# Substitutions in an antibody Fv against ribosomal protein uS15

The target is small ribosomal subunit protein uS15 from Picrophilus torridus: MARMHTRKRGRSGSKRIEVRERPSWIQYSDDEIKEMIVKMRKQGMTKSMIGIRLRDQYAIPGTRPVLHMKLGQVLKENNLESDVPEDLQALIERYKRAMKHLSLNKHDMNNKRKAQLIMSKMLRLIRYYKRTSRLPQDWSLERVLQ

The starting Fv, with heavy (HC) and light (LC) chains each numbered sequentially: VH: QVQLQESGPGLVKPSETLSLTCTVSGFSLKLSELHWVRQAPGKGLEWLGVIFGAVDAEYNTPFTSRLTISVDTSKNQFSLKLSSVTAADTAVYYCARLEDLYLLHWGQGTLVTVSS VL: EIVLTQSPDFQSVTPKEKVTITCRASQSVSSHLHWYQQKPDQSPKLLIKHASTLVSGIPSRFSGSGSGTDFTLTINSLEAEDAATYYCQQDQSEIFTFGQGTKLEIK

A model of the two together, with the target as the first chain:
């Protein structure tokens, strides 16, 4: 990716920025794509999940070939760049494993209690991260666990 | 639509245990931070405690020996038990749900009178 | 424990006037202070979050300011429906506390 940008097809008084060719099958405008990304992030999705959702559900191969921006840059412009902190992410994964085990062993009361304790730890940590602005105020655990 | 509704006896005798239930709808009880707040007649709001995720409760200092907050996810209910009550525990009791760091959703409150 | 002290305890106010209610914390709560309105026989209703952010659906005549230990709730042009008791609340601590309340009456 060289120094990327164009100048020749310039355009003159309008500040024409050279862009790589946008894939022709993309049905959404740049603003619509940015709005999708912001909405998904506010619902608690990680960068990886957002990228997968854009590709798999909306046929958008990535933000760089379409918007000429990294996904992190789109999020940064909206003050949403930070992913879920690593300790919270680890708790989310532990909870999902405990719930999977409980679905196979519905009467395992020790595992049910373990899952409840993990949930309590997650809720306290989410409160802390929202207070310190390391998570968005409207970040949703329920959305992430679906 | 998020809703919370307190219920329980309106009258409790001194030295007995006050028991209240909050029935909820419109949100996942087990994924929630749930609070109890009370208000003595003509007085201000007093925070009693919180429960996280059905098991992890924390209580305001004066109540640590007398207060229990618990959750029954099968009934969509969470409860308050306050032991060894006196007339000073006469109050309107509210359940509330924290959303986005704020006590945004409140029940309508229920008056409990402690009297012989 | 973080003690919140409101001033005044009570104020009688003519409609359309500006009302100012203060809340002082015994130690810094940064911006983790919130304002509630409670009308007679009703549950509290959140007005202002994080010291100065107006909650959606609350009339713009309400505003909040301050940080650290000193906070202010302002009603720019009081309306009759604003007769209520107002409470500040902090969540800087894991133990939440409320101010003692400020009762506003219209007259």
């Amino acid at each position: 990716m060289a120094r990327m940008h164009t100048r020749k097809r310039g355009r003159s008084g309008s500040k024409r920025i050279e862009v790589r060719e946008r894939p022709s099958w993309i049905q959404y405008s740049d603003d619509e794509i940015k709005e999708m990304i912001v909405k998904m992030r506010k619902q608690g999705m990680t960068k990886s999940m957002i990228g997968i959702r854009l590709r798999d559900q909306y046929a958008i191969p990535g933000t760089r070939p379409v918007l000429h921006m990294k996904l992190g840059q789109v999020l940064k412009e909206n003050n949403l760049e930070s992913d879920v902190p690593e300790d919270l992410q680890a708790l989310i994964e532990r909870y999902k494993r405990a719930m999977k085990h409980l679905s196979l062993n519905k009467h395992d009361m020790n595992n049910k209690r373990k899952a409840q304790l993990i949930m309590s730890k997650m809720l306290r940590l989410i409160r802390y991260y929202k207070r310190t602005s390391r998570l968005p105020q409207d970040w949703s655990l329920e959305r992430v666990l679906q | 639509q998020v809703q919370l509704q307190e219920s329980g006896p309106g009258l409790v005798k001194p030295s007995e245990t006050l028991s209240l239930t909050c029935t909820v709808s419109g949100f996942s009880l087990k994924l929630s931070e749930l609070h109890w707040v009370r208000q003595a007649p003509g007085k201000g709001l007093e925070w009693l405690g919180v429960i996280f995720g059905a098991v992890d409760a924390e209580y305001n200092t004066p109540f640590t020996s007398r207060l229990t907050i618990s959750v029954d996810t099968s009934k969509n209910q969470f409860s308050l038990k306050l032991s060894s009550v006196t007339a000073a525990d006469t109050a309107v009791y509210y359940c509330a749900r924290l959303e986005d760091l704020y006590l945004l959703h409140w029940g309508q409150g229920t008056l409990v009178t402690v009297s012989s | 424990e973080i003690v919140l002290t409101q001033s005044p305890d009570f104020q009688s106010v003519t409609p359309k006037e500006k009302v100012t209610i203060t809340c002082r914390a015994s130690q810094s709560v940064s911006s983790h202070l919130h304002w509630y309105q409670q009308k007679p026989d009703q549950s509290p209703k959140l007005l202002i979050k994080h010291a100065s952010t107006l909650v959606s659906g609350i009339p713009s005549r309400f505003s909040g300011s301050g940080s650290g230990t000193d906070f202010t709730l302002t009603i720019n042009s009081l309306e009759a429906e604003d007769a209520a008791t107002y409470y500040c609340q902090q969540d800087q601590s894991e133990i939440f506390t409320f101010g003692q309340g400020t009762k506003l009456e219209i007259k």

All structures here, and all effects on binding judged from their interfaces, are computed rather than measured.

## Candidate 1: HC V55E

Problem: HC V55, in CDR-H2, rests against target Q116 and L117. What happens to affinity when it becomes glutamate?

Solution: Predicted affinity falls. No dependable pose emerges, but a charge may be unwelcome beside the target's nonpolar L117.

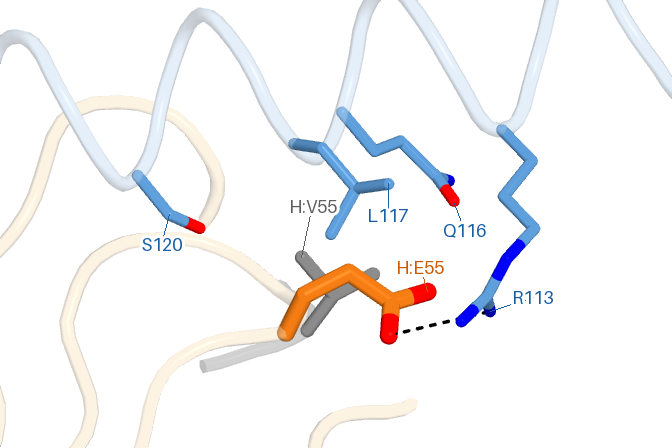
HC V55E near target R113, Q116, L117 and S120, with the old side chain gray, the new one orange and target residues blue. The close-ups each come from a single predicted structure, whose polar contacts are dashed; the description keeps to bonds found in a majority of the models.

## Candidate 2: HC D56G

Problem: HC D56, in CDR-H2, touches target S120 and forms a salt bridge with R124. Does glycine enhance binding?

Solution: Yes, predicted binding improves slightly, and this becomes the working design. A backbone hydrogen bond to target R124 replaces the bridge, and HC A54 meets target Q116, though LC E94 also loses its bridge to R124. Glycine's flexibility may let the loop settle closer.

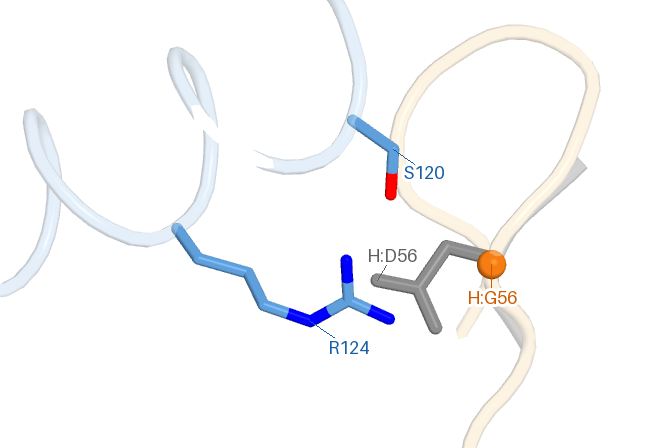
HC D56G with target S120 and R124.

## Candidate 3: LC E94D

Problem: LC E94, in CDR-L3, now only grazes target R127. Is shortening it to aspartate likely to harm binding?

Solution: No, it is predicted to help, and the substitution is kept. LC D94 forms salt bridges with target R127 and R131 and a backbone hydrogen bond to R127, while HC D100 pairs with target K130. The shorter acid probably places its charge better between the arginines.

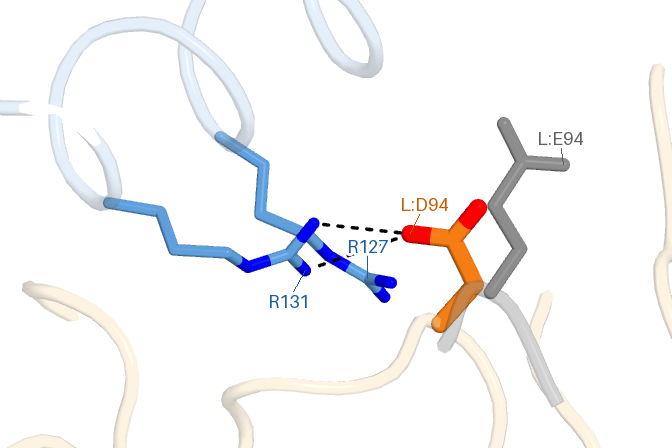
LC E94D with target R127 and R131.

## Candidate 4: HC D100N

Problem: HC D100, in CDR-H3, holds that salt bridge with target K130. How does affinity respond to neutral asparagine?

Solution: Computed affinity rises, and the substitution carries forward. HC N100 only brushes target K130, Q137 and D138, so the contacts do not explain the gain.

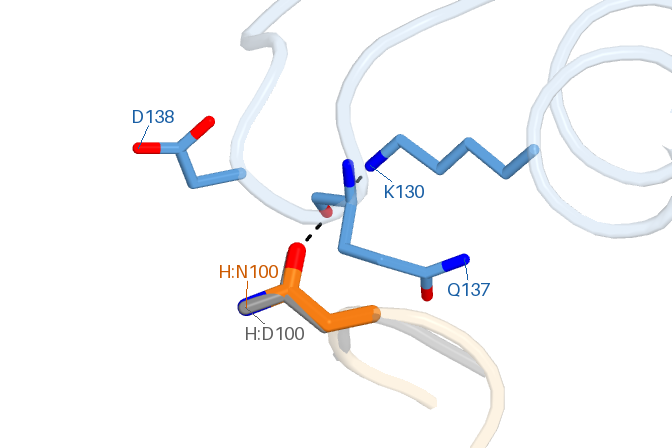
HC D100N with target K130, Q137 and D138.

## Candidate 5: HC L101Y

Problem: HC L101, in CDR-H3, lies against target R127, K130 and R131. Does tyrosine strengthen binding?

Solution: No, it reduces predicted binding. The ring trades target R127 for Q137, and LC D91 loses a backbone hydrogen bond to target R131, although CDR-H2 gains two to target S120. The extra bulk may shift the fit.

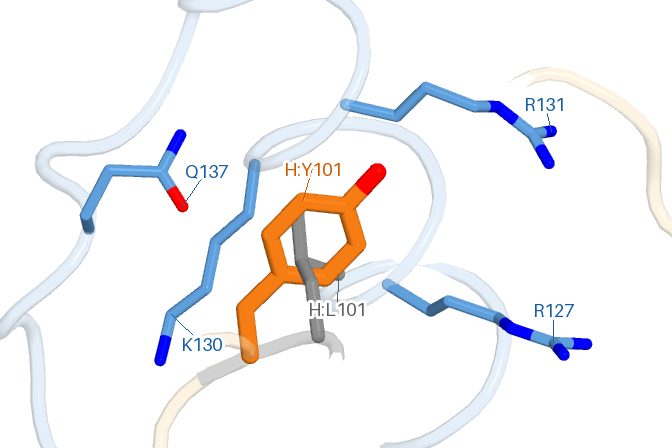
HC L101Y with target R127, K130, R131 and Q137.

## Candidate 6: HC F52E

Problem: HC F52, in CDR-H2, covers target S120, L123, R124 and R127. Is glutamate likely to be harmful?

Solution: Yes, it is predicted to harm binding. HC E52 forms salt bridges with both target arginines but stays packed only against R124, and several neighboring contacts disappear. Charge pairing apparently cannot replace the ring's broad coverage of the helix.

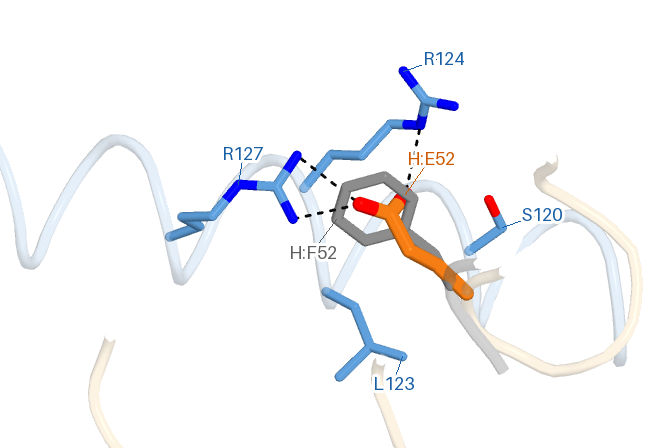
HC F52E with target S120, L123, R124 and R127.

## Candidate 7: LC D94W

Problem: LC D94 bridges target R127 and R131. What happens to affinity with tryptophan here?

Solution: Predicted affinity falls sharply, and the pose is uncertain. A large neutral ring cannot form those salt bridges and may crowd the site.

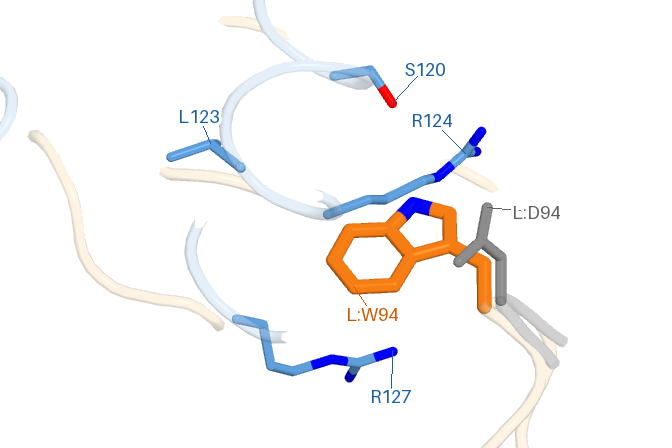
LC D94W with target S120, L123, R124 and R127, the old binder laid onto the new pose.

## Candidate 8: HC L101T

Problem: HC L101 still contacts target R127, K130 and R131. Does the smaller, polar threonine enhance binding?

Solution: No, modelled binding is about the same, so leucine stays. HC T101 keeps the contact with target K130, and both it and HC N100 hydrogen-bond to target Q137. These polar gains may offset the lost packing.

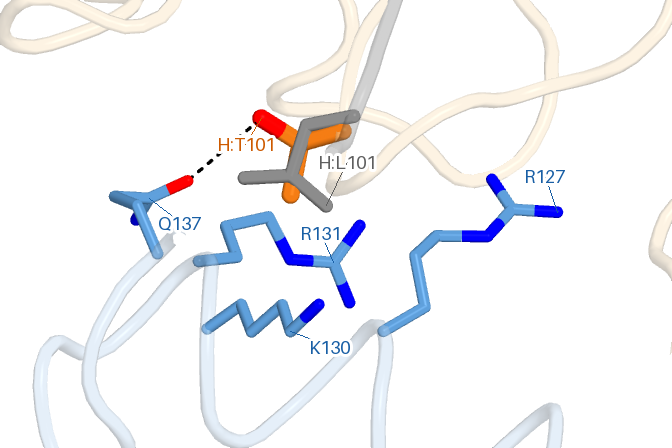
HC L101T with target R127, K130, R131 and Q137.

## Candidate 9: LC Q92Y

Problem: LC Q92, in CDR-L3, scarcely reaches target R131. Is tyrosine likely to hurt binding?

Solution: Yes, weaker binding is expected. LC Y92 gains a backbone hydrogen bond to target R131 while LC D91 loses one. The ring may disturb how the loop holds this arginine.

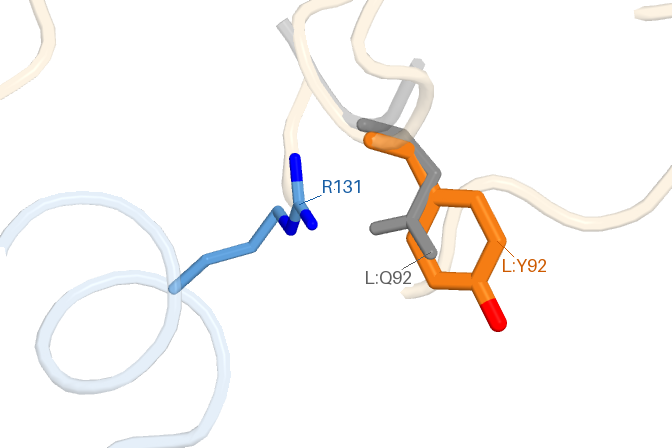
LC Q92Y with target R131.

## Candidate 10: HC V50Y

Problem: HC V50, in CDR-H2, makes marginal contact with target R127. What does tyrosine do to affinity?

Solution: Computed affinity drops steeply. Without a reliable pose the cause is unclear, though the ring may not fit among the binder residues surrounding target R127.

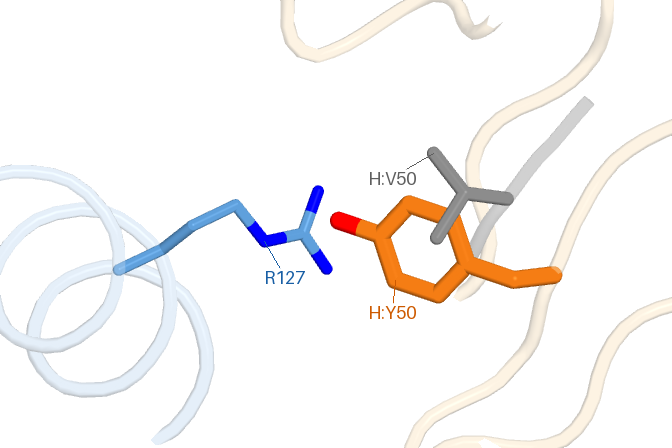
HC V50Y with target R127.

## Candidate 11: LC H32S

Problem: LC H32, in CDR-L1, leans on target R131 and hydrogen-bonds to its backbone. Does serine improve binding?

Solution: No, predicted binding weakens. LC S32 loses both interactions, probably because it is too short to reach.

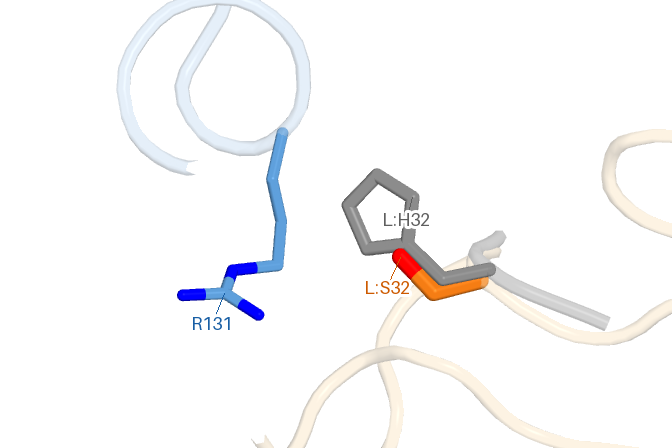
LC H32S with target R131.

## Candidate 12: LC Q92D

Problem: LC Q92 sits at the fringe of target R131. Is aspartate likely to be harmful?

Solution: No, the prediction is roughly neutral, and glutamine stays. The acid also only skims target R131, and a charge without a salt bridge seems to add little. Elsewhere, HC F52 gains a hydrogen bond and LC H32 loses one.

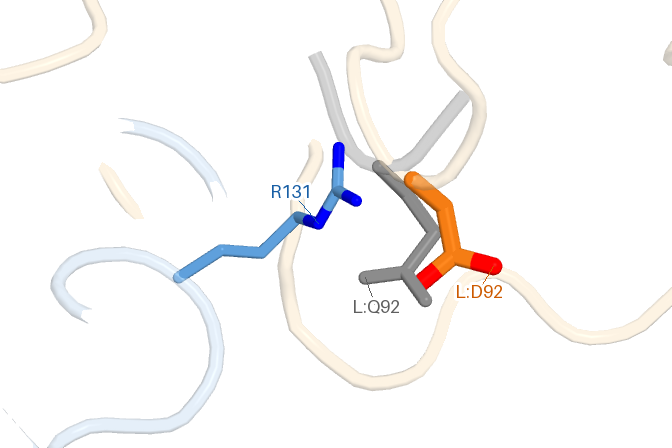
LC Q92D with target R131.

## Candidate 13: HC K30T, HC E33M and HC L98E

Problem: In CDR-H1, HC K30 grazes target M119 and L123, and HC E33 forms a salt bridge with target R127. HC L98, in CDR-H3, has no consistent target contact. What happens to affinity when they become threonine, methionine and glutamate, respectively?

Solution: Predicted affinity rises, and all three join the working design. HC E98 takes over the bridge to target R127, HC M33 packs against that arginine, and HC T30 remains peripheral. HC F52 and HC N100 also gain hydrogen bonds. Engaging both the arginine's charged tip and its nonpolar stem may help, but no single substitution can be credited.

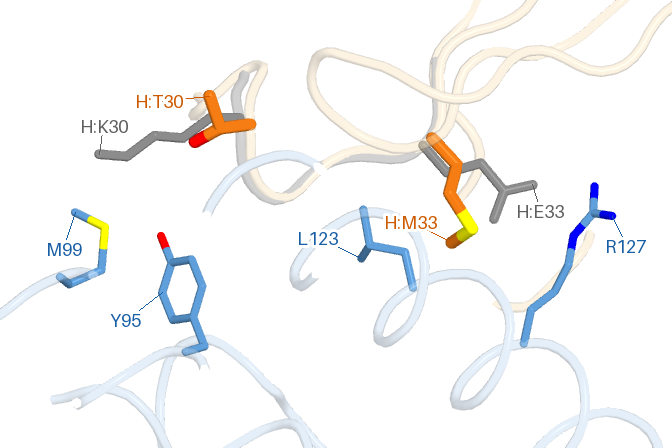
HC E33M and HC K30T with target Y95, M99, L123 and R127.

## Candidate 14: HC V55Y, HC E98D and LC H32Q

Problem: HC V55 touches target Q116 and L117, with a backbone hydrogen bond to S120. HC E98 pairs with target R127, and LC H32 holds target R131. Do tyrosine, aspartate and glutamine, respectively, enhance binding?

Solution: No, together they reduce modelled binding. HC Y55 adds a hydrogen bond to target R113, but HC D98 loses the salt bridge and LC Q32 makes only faint contacts. These losses may outweigh the gains, including a bridge from HC E58 to target R127, though the three effects cannot be separated.

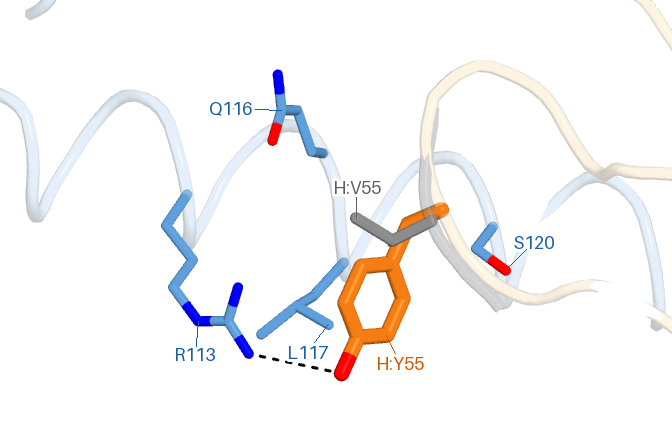
HC V55Y with target R113, Q116, L117 and S120.

## Candidate 15: LC D91E

Problem: LC D91, in CDR-L3, holds target R131 by a salt bridge and a backbone hydrogen bond. Is the longer glutamate likely to harm binding?

Solution: No, little change is predicted, and aspartate stays. LC E91 bridges both target R127 and R131, but its backbone hydrogen bond disappears, as do two from CDR-H2. Gains and losses appear to cancel.

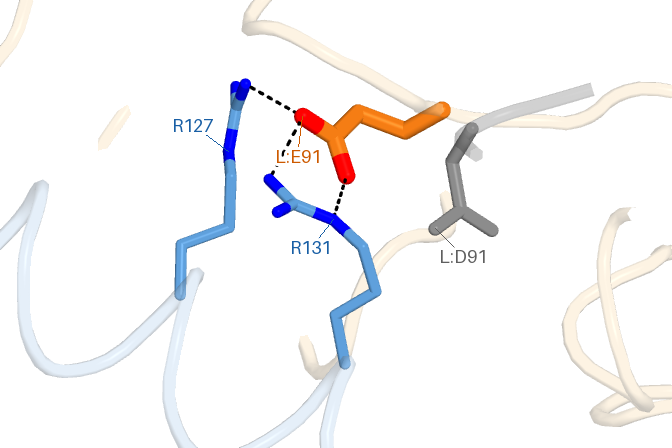
LC D91E with target R127 and R131.

## Candidate 16: HC L31Y, HC N100D and LC D91Y

Problem: HC L31, in CDR-H1, rests on target M119 and E142. HC N100 now hydrogen-bonds to target K130 and Q137, and LC D91 pairs with target R131. What happens to affinity with tyrosine, aspartate and tyrosine, respectively?

Solution: Predicted affinity falls. HC Y31 adds contact with target L145, HC D100 bridges to target K130 but loses Q137, and LC Y91 trades its salt bridge for packing and a hydrogen bond to target R127. Reversing candidate 4 may contribute, but no substitution is isolated here.

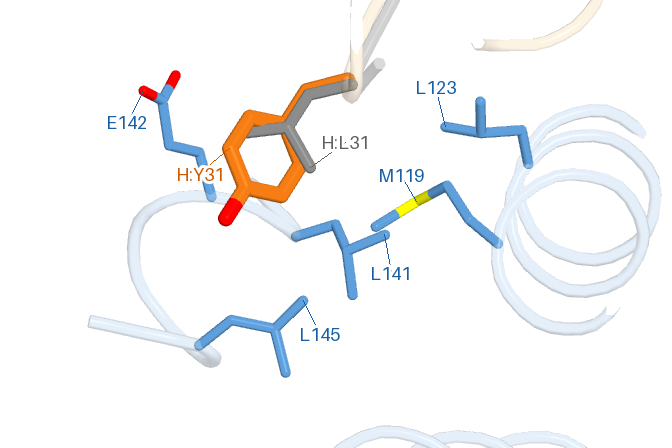
HC L31Y with target M119, L123, L141, E142 and L145.

## The resulting design

Candidate 13 is the best overall and is predicted to bind far better than the start. It carries HC K30T, HC E33M, HC D56G, HC L98E, HC D100N and LC E94D.

Its sequence: VH: QVQLQESGPGLVKPSETLSLTCTVSGFSLTLSMLHWVRQAPGKGLEWLGVIFGAVGAEYNTPFTSRLTISVDTSKNQFSLKLSSVTAADTAVYYCAREENLYLLHWGQGTLVTVSS VL: EIVLTQSPDFQSVTPKEKVTITCRASQSVSSHLHWYQQKPDQSPKLLIKHASTLVSGIPSRFSGSGSGTDFTLTINSLEAEDAATYYCQQDQSDIFTFGQGTKLEIK

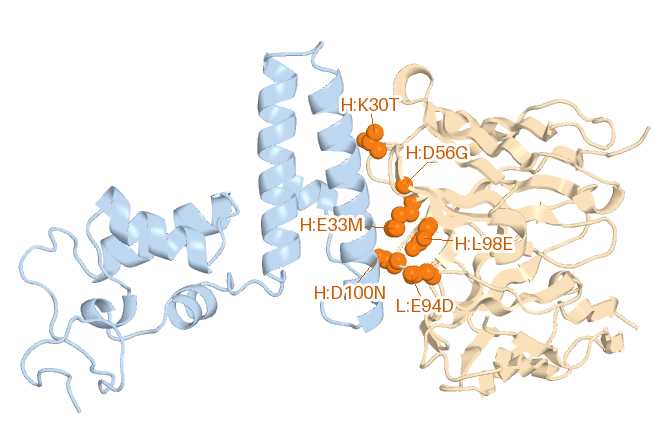
The final complex, with the target pale blue, the binder pale orange and side chains that differ from the start as orange spheres.

## What this target wants from a binder

The target offers a basic, helical surface centered on R124, R127 and R131. The predictions favor acids that reach these arginines: glutamate at HC 58 and HC 98, aspartate at LC 94, and either at LC 91. They also favor packing around those charges, with an aromatic ring at HC 52, histidine at LC 32, and leucine or threonine at HC 101. HC M33 fits this pattern, though it and HC E98 arrive only as part of a group.

Toward the edges, the favored design keeps nonpolar HC L31 and HC V55 against target M119 and L117, with glycine at HC 56 and neutral asparagine at HC 100.

The predictions discourage adding acid indiscriminately, since glutamate at HC 52 or HC 55 and aspartate at HC 100 all fare worse. They also disfavor large rings at HC 101 and LC 92, and most strongly at HC 50 and LC 94.